User: The target is an archease domain-containing protein from a Caldisericota bacterium.

Target sequence: MPIEEIKHTADIGIKVTGNSIEEVFSEAAKGVVNVAIEGKVEGDEEVHSFEFNGDTKEDLLVEWLNEVLYFLYEKGLVFKNLKKIVFVGEKVMIEAKFLKPENINYLLEIKSATYHNLKIEEKGKGFEVTVIFDT

Starting nanobody, numbered sequentially: QVQLQESGGGLVQAGGSLRLSCAASGSIKGILVMGWYRQAPGKEREQVAGITINGATFYADSVKGRFTISRDNDTVYLQMNSLKPEDTAVYYCAATNFYNGFDPSDINYWGQGTQVTVSS

This is the structural model for those sequences.
Amino acid sequence: MPIEEIKHTADIGIKVTGNSIEEVFSEAAKGVVNVAIEGKVEGDEEVHSFEFNGDTKEDLLVEWLNEVLYFLYEKGLVFKNLKKIVFVGEKVMIEAKFLKPENINYLLEIKSATYHNLKIEEKGKGFEVTVIFDT
Amino acid sequence: QVQLQESGGGLVQAGGSLRLSCAASGSIKGILVMGWYRQAPGKEREQVAGITINGATFYADSVKGRFTISRDNDTVYLQMNSLKPEDTAVYYCAATNFYNGFDPSDINYWGQGTQVTVSS
Repeated sequence: MPIEEIKHTADIGIKVTGNSIEEVFSEAAKGVVNVAIEGKVEGDEEVHSFEFNGDTKEDLLVEWLNEVLYFLYEKGLVFKNLKKIVFVGEKVMIEAKFLKPENINYLLEIKSATYHNLKIEEKGKGFEVTVIFDT
Repeated sequence: QVQLQESGGGLVQAGGSLRLSCAASGSIKGILVMGWYRQAPGKEREQVAGITINGATFYADSVKGRFTISRDNDTVYLQMNSLKPEDTAVYYCAATNFYNGFDPSDINYWGQGTQVTVSS
């Protein structure tokens, strides 16, 4: 693939802070929604459960965010909030509420979360991470 | 590549108003925040206001209630009311690809700046 065609793909970042790793996962998913769609979303609620395996919290975060993107673009389901998140060994188990609106006004198409410079860092009493996405 | 072009600066008496504009052109897909910084002589560049891709706005404490940022397509406006001599500065349009980031290190693109001078 020519380098010139690659330059039409823009990377974006979402900066996330949280008082816990659990909050980082929640706030990152909310950040995806805030960048991807316009306005407040209303619709029928659905609860979905997920299990991801990964060697690191960063691996699990990427898996989670890519699933949030999949639900948004392939199922028309918009992340609302976490109901439960539990880390056990190299797994995370997530129960989350999604909304199924009749219409979605998209601001930007986000293809995937990436591992580019991905590190969850402890800062004071909390955590910070910047997740880079392909668009 | 993104180009940012400011306009609307000038000389105004204290208490007056100006409206700054910043037109973005080029590869503007992926710009998540646009806004304004300013730099007075002998001071560091400081954040003034910003607006996100989904319409959320934020302001420095020193300008809250006096300045209003807005967006129309690829152009961002800064309405500056009740201007004070301490608002005198070069105003720079700024844009970033980082959501929840608008620190100077997050800024990917800067405009050339437009002078605002507020006389007493």

All structures and binding effects discussed here are predicted, not measured.

What does p.Phe98Leu in the binder do?

Advisor: The predicted effect is positive. In CDR3, Phe98 lies against target strand residues Gly13, Lys15 and Thr130. Leucine trades Thr130 for Ile14, and binder Asp103 gains a salt bridge to target Lys15. The smaller side chain may let the loop settle closer to the strand. This mutant becomes the working design.

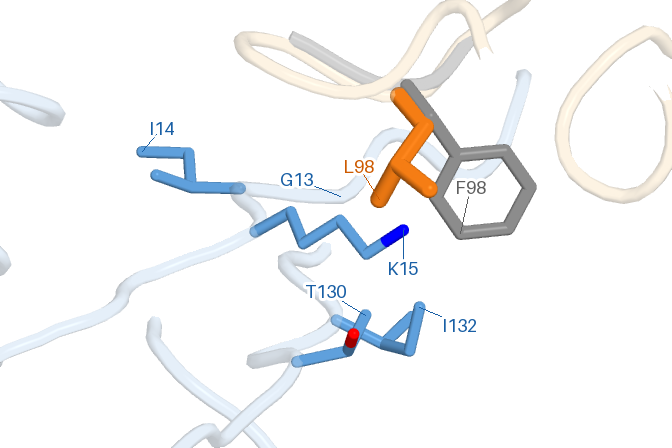
The p.Phe98Leu edit, old side chain gray and new orange, with target Gly13, Ile14, Lys15 and Thr130 in blue. Dashes in these pictures mark polar contacts in a single prediction; the text follows the consensus of the predictions, so the two can differ.

User: What about p.Leu32Trp, p.Leu98Gln and p.Tyr99Arg together?

Advisor: This mutant ranks far worse. Beforehand, binder Leu32 in CDR1 touches target Ile12 and Val35, while binder Tyr99 pairs its backbone with target Gly13 and Lys15 and rests against Ile14, Asn34 and Val35. The mutant cannot be placed reliably, so its contacts are unknown. Added bulk and polarity may both suit this largely nonpolar patch poorly.

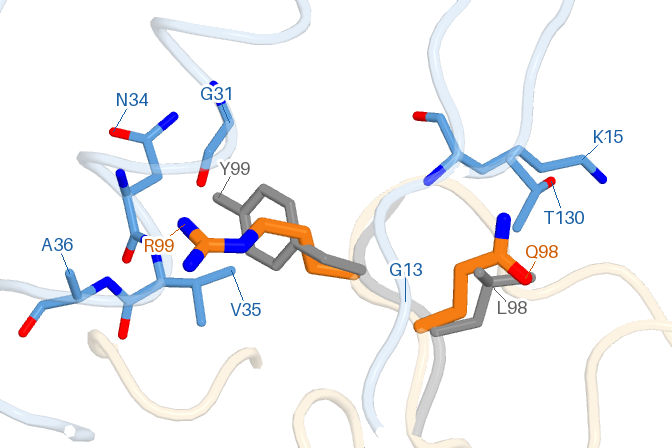
The p.Tyr99Arg and p.Leu98Gln edits overlaid on the earlier pose, near target Gly13, Lys15, Asn34 and Val35.

User: And p.Ala56Arg alone?

Advisor: It is computed to be strongly unfavorable. Neither alanine nor arginine at this CDR2 position keeps in contact with the target, so the contacts do not explain the drop.

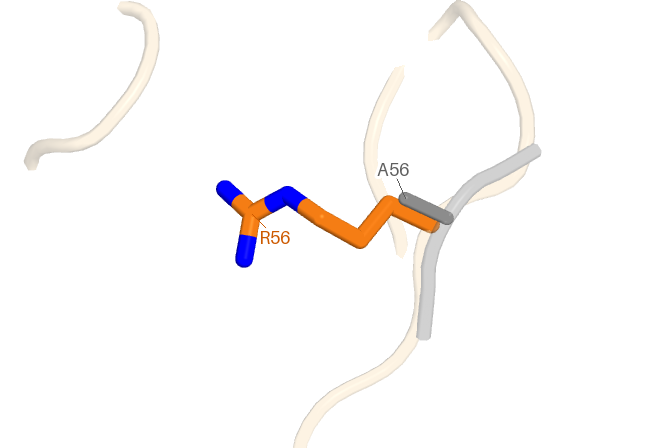
The p.Ala56Arg edit, with no target residue near enough to draw.

User: How do p.Gly101Gln, p.Asp103Phe and p.Asp106Glu fare?

Advisor: The modelled interaction gets weaker. In CDR3, Phe103 gives up the salt bridge to target Lys15, whereas Glu106 preserves its own. Binder Gln101 only brushes target Lys15 and Glu27, adding little over glycine. Losing a charge pair plausibly outweighs a new hydrogen bond from binder Tyr99 to target Asn34, though no edit is isolated.

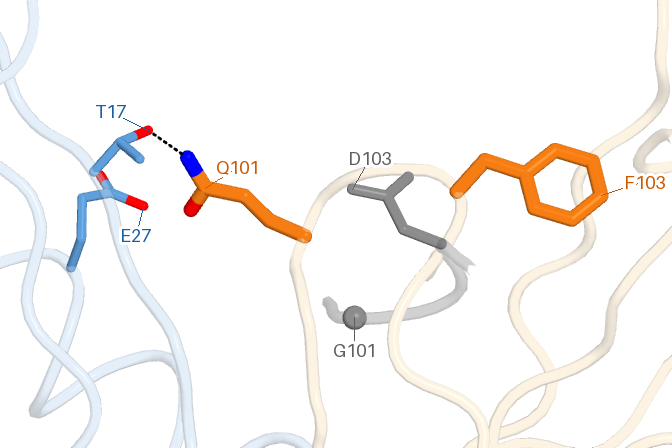
The p.Gly101Gln and p.Asp103Phe edits near target Thr17 and Glu27, with the old binder overlaid on the new pose.

User: What comes of p.Val33Thr, p.Ile53Arg and p.Ala56Asn?

Advisor: The mutant is far inferior by the score. Ile53 in CDR2 sits against Leu107 in a target loop, which arginine hardly reaches. Binder positions 33 and 56 have no stable contacts before or after. Binder Leu98 and Asn100 also lose packing along the target strand, despite some gains nearby. Loosened hydrophobic contact may contribute.

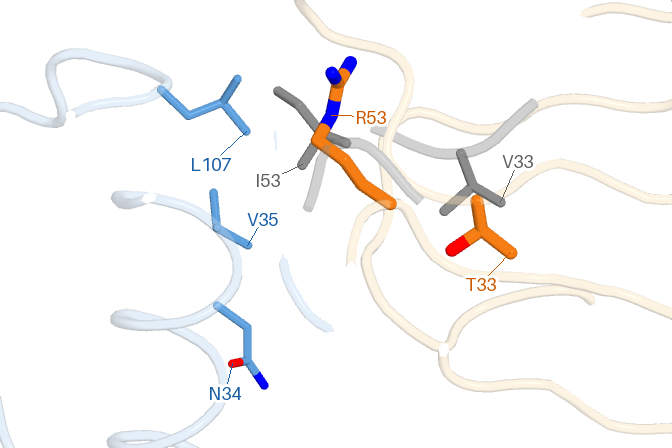
The p.Ile53Arg and p.Val33Thr edits with target Asn34, Val35 and Leu107.

User: And p.Leu32Met, p.Ile53Leu and p.Asp106Gly?

Advisor: The predicted effect is strongly negative, and no dependable pose emerges. Methionine and leucine stay hydrophobic but change the shapes offered to target Ile12, Val35 and Leu107, while glycine removes a carboxylate that pairs with target Lys15. Any of these could matter.

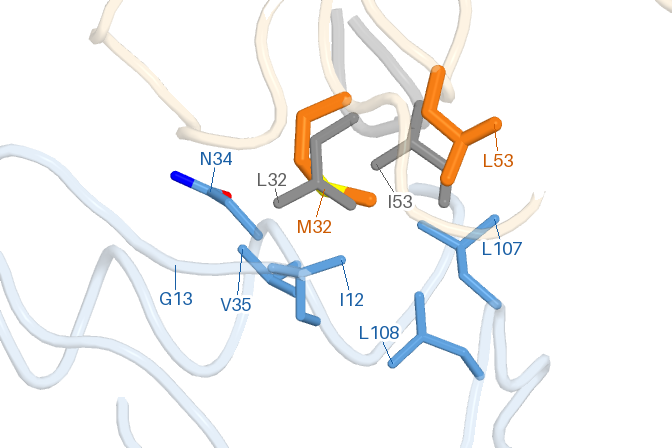
The p.Leu32Met and p.Ile53Leu edits with target Ile12, Val35 and Leu107.

User: What about p.Ile53Ala, p.Asn97Tyr and p.Leu98His?

Advisor: They rank far worse. In the working design, Asn97 hydrogen-bonds to the backbone of target Asp11 and pairs its own backbone with target Gly13. Tyrosine may not fit there, and alanine offers target Leu107 less surface, but the mutant's placement is too uncertain to tell.

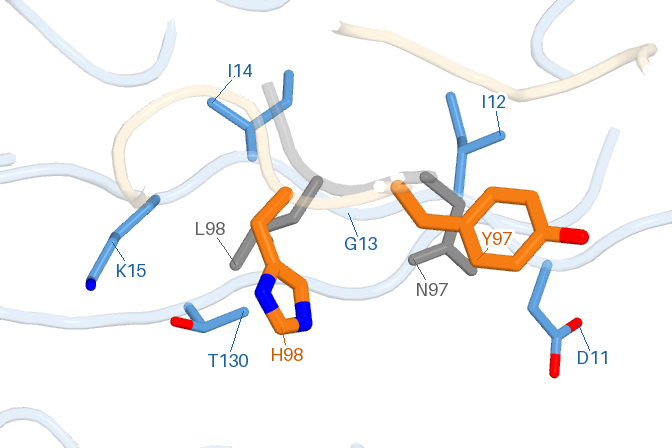
The p.Leu98His and p.Asn97Tyr edits overlaid on the earlier pose, beside target Asp11 through Lys15.

User: How about p.Gly30Thr, p.Leu98Ala and p.Asp106Ser?

Advisor: The modelled interaction gets much weaker, with no trustworthy pose. Alanine presumably covers less of target Gly13, Ile14 and Lys15 than leucine does, and serine cannot form a salt bridge with that lysine. Binder Gly30 only grazes target Ala10 and Ile12, and threonine's effect there is unknown.

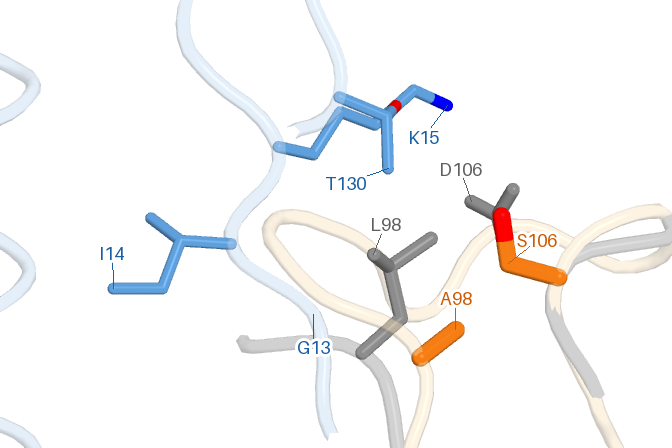
The p.Leu98Ala and p.Asp106Ser edits overlaid on the earlier pose, with target Gly13, Ile14 and Lys15.

User: What do p.Gly30Tyr, p.Val33Thr and p.Leu98Ile do?

Advisor: This mutant ranks far better. Where glycine offers no side chain, Tyr30 in CDR1 reaches target Ala10, Ile12, Leu108 and Thr135. Binder Ile98 keeps target Gly13 and exchanges Ile14 and Lys15 for Thr130, while binder Thr33 makes no lasting contact. Binder Lys29 now meets target Leu108, and binder Tyr99 hydrogen-bonds to target Asn34. The ring covering nonpolar surface is a likely contributor, although the edits are not separated. All three enter the working design.

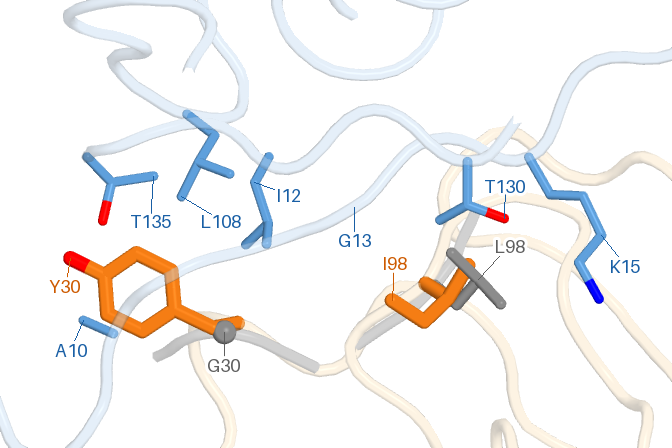
The p.Leu98Ile and p.Gly30Tyr edits with target Ala10, Ile12, Gly13, Leu108, Thr130 and Thr135.

User: And p.Asn97Lys, p.Gly101Leu and p.Asp106Trp?

Advisor: The combination is computed to be highly unfavorable. It removes the asparagine that bonds to target Asp11 and an aspartate that pairs with target Lys15, and adds bulk at every edited site. CDR3 may no longer fit along the strand, but there is no reliable pose to confirm that.

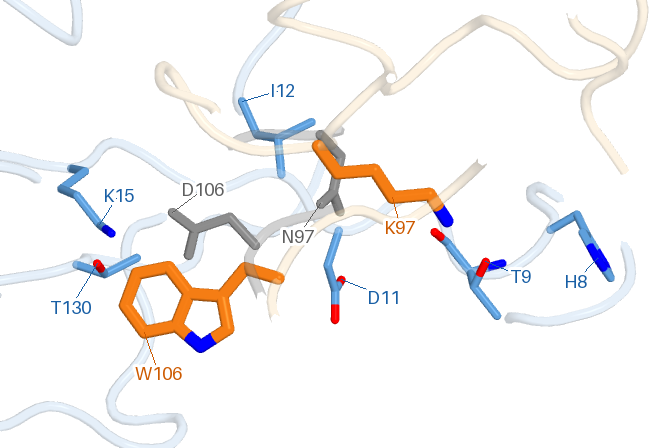
The p.Asn97Lys and p.Asp106Trp edits overlaid on the earlier pose, near target Asp11, Ile12 and Lys15.

User: What about p.Asn54Ser, p.Ala56Arg and p.Phe58Asp?

Advisor: The mutant is superior by the score and becomes the working design. In CDR2, Ser54 touches target Asn34 as asparagine does, and positions 56 and 58 still have no stable contacts. Binder Asn100 gains a hydrogen bond to the backbone of target Lys15, so the benefit may be indirect. Since p.Ala56Arg alone ranks far worse in an earlier background, its effect may depend on its neighbors.

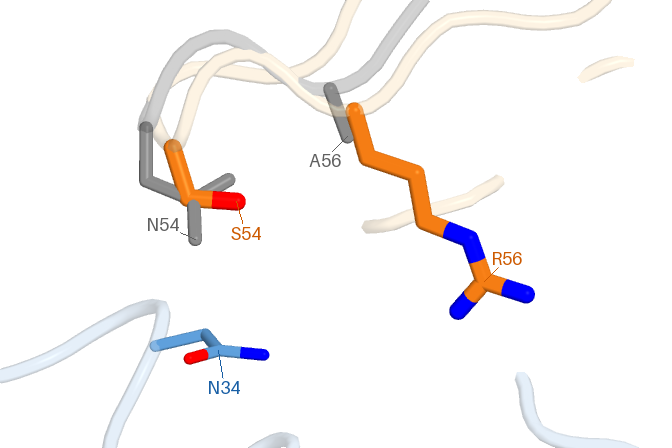
The p.Asn54Ser and p.Ala56Arg edits with target Asn34.

User: How does p.Tyr99Gln fare alone?

Advisor: Its predicted effect is strongly negative. Glutamine keeps the backbone pairing with target Gly13 and Lys15 and still touches Ile14 and Val35, but loses the packing and hydrogen bond with target Asn34. Backbone pairing is apparently not enough: the aromatic ring probably fills the space between target strand and helix better than a flexible amide.

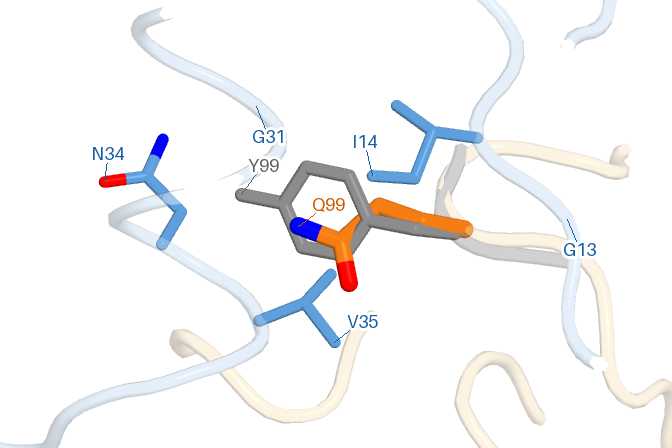
The p.Tyr99Gln edit with target Ile14, Gly31, Asn34 and Val35.

User: And p.Tyr30Arg, p.Ile53Phe and p.Ser54Thr?

Advisor: This mutant ranks worse. Binder Arg30 hydrogen-bonds to target Thr135 and the Ala10 backbone, but binder positions 29 and 30 both let go of target Leu108. Binder Phe53 adds target Val35 to its Leu107 contact. Target Asn34 is only grazed by binder Thr54 and loses its hydrogen bond with binder Tyr99. The new contacts seem not to repay those lost.

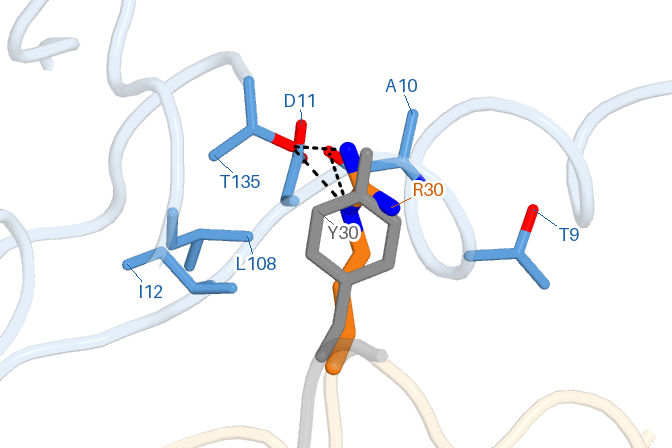
The p.Tyr30Arg edit with target Ala10, Ile12, Leu108 and Thr135.

User: What comes of p.Leu32Asp, p.Tyr99Leu and p.Asp103Tyr?

Advisor: The modelled interaction gets far weaker, and the binder has no convincing placement. Likely costs are a charge facing target Ile12 and Val35, the missing ring beside Asn34, and a lost salt bridge to Lys15, in unknown proportions.

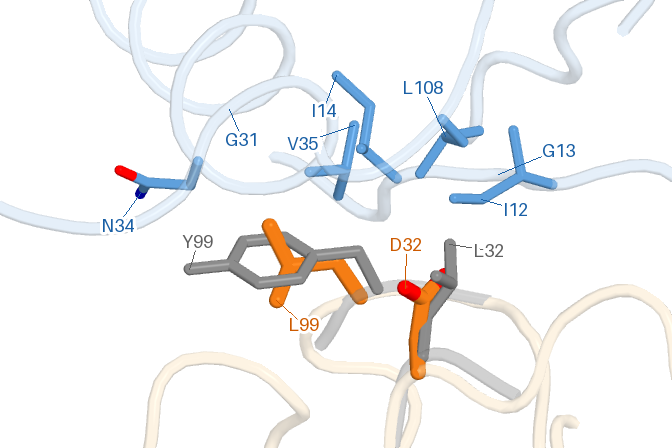
The p.Tyr99Leu and p.Leu32Asp edits with target Ile12, Ile14, Asn34 and Val35.

User: What about p.Leu32Glu by itself?

Advisor: It is far inferior by the score. Leucine nestles against target Ile12 and Val35, whereas glutamate merely skims Val35. The binder shifts, losing contacts from its Lys29, Tyr30 and Asn97 to target Leu108, Thr135 and Asp11, respectively. Burying a carboxylate is costly, which suggests this site needs a nonpolar side chain.

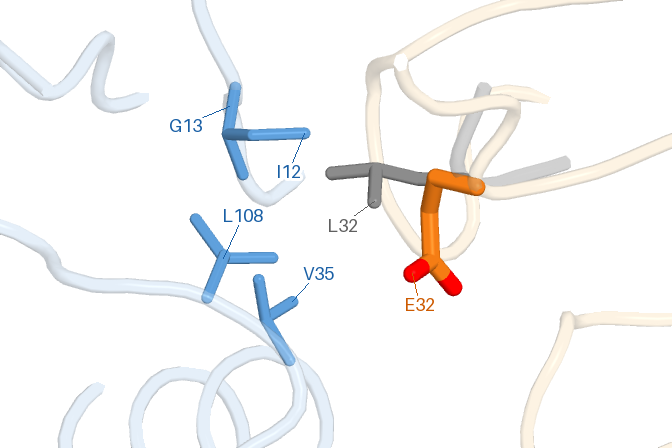
The p.Leu32Glu edit with target Ile12, Gly13, Val35 and Leu108.

User: And p.Ser54Tyr?

Advisor: It is computed to be strongly unfavorable. Tyrosine keeps serine's contact with target Asn34, reaches Leu107, and hydrogen-bonds to the target backbone at Asn34 and Ile37. Binder Tyr99, however, loses its hydrogen bond to Asn34. Crowding is possible, but the contacts do not account for so large a drop.

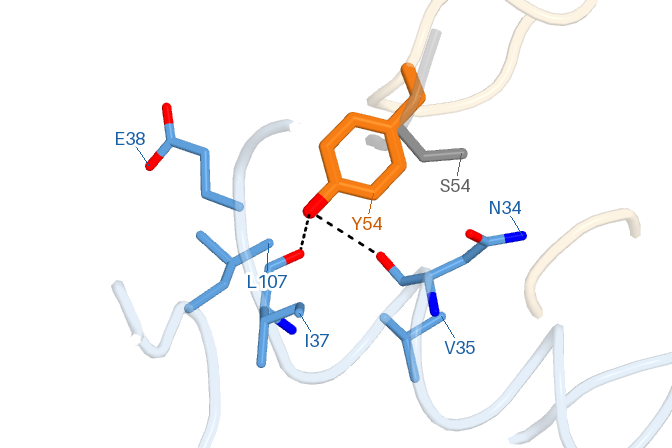
The p.Ser54Tyr edit with target Asn34, Ile37 and Leu107.

User: How do p.Tyr30Gln, p.Asn97Gln and p.Ile98Phe fare?

Advisor: They rank far worse, and the binder moves. Its Gln30 retains target Ile12 but loses Leu108 and Thr135. Its Gln97 keeps the backbone pairing with target Gly13 but loses Asp11 and Ile12. Binder Phe98 adds target Thr130 and Ile132, apparently too little to compensate.

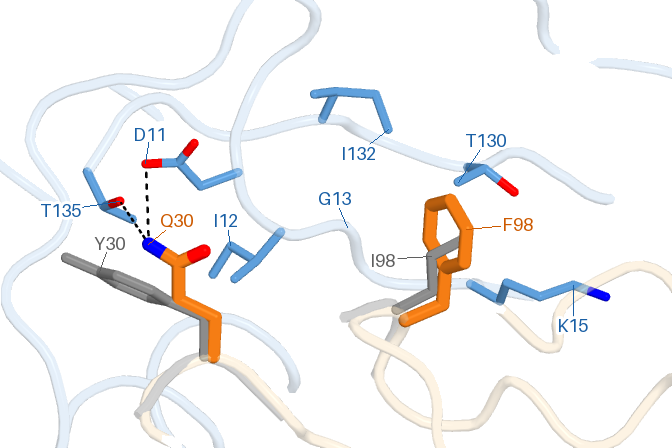
The p.Tyr30Gln and p.Ile98Phe edits with target Ile12, Gly13, Thr130, Ile132 and Thr135.

User: Which design is best overall, and what does this target want?

Advisor: The best is the working design carrying p.Gly30Tyr, p.Val33Thr, p.Asn54Ser, p.Ala56Arg, p.Phe58Asp and p.Phe98Ile. It ranks far better than the start, and its interface is predicted with confidence.

Final sequence: QVQLQESGGGLVQAGGSLRLSCAASGSIKYILTMGWYRQAPGKEREQVAGITISGRTDYADSVKGRFTISRDNDTVYLQMNSLKPEDTAVYYCAATNIYNGFDPSDINYWGQGTQVTVSS

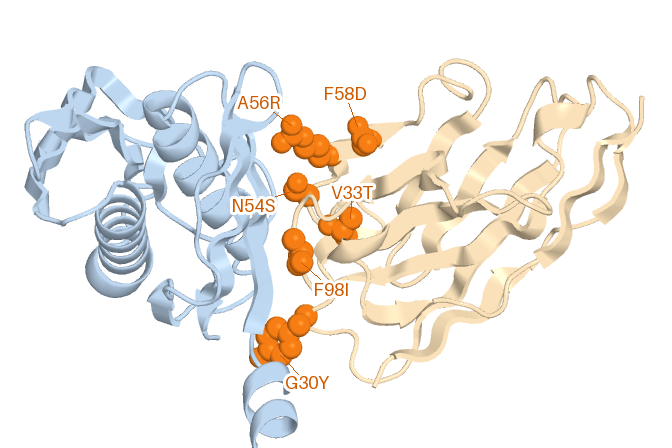
The whole final complex, target pale blue and binder pale orange, with side chains that differ from the start as orange spheres.

The predictions favor a CDR3 that pairs its backbone with the target strand at Gly13 and Lys15. On the binder, that goes with a short amide at Asn97, an aliphatic residue at 98, tyrosine at 99, and Asn100 and acidic residues at 103 and 106 around target Lys15. They also favor nonpolar cover: binder Tyr30 over target Ile12, Leu108 and Thr135, binder Leu32 against target Ile12 and Val35, and binder Ile53 on target Leu107, with a small residue at binder position 54.

The clearest binder changes to avoid, each seen alone, are an acidic residue at 32, glutamine at 99 and a bulky tyrosine at 54. Mutants that replace Asn97 or remove a salt bridge to target Lys15 also rank worse, though always alongside other edits.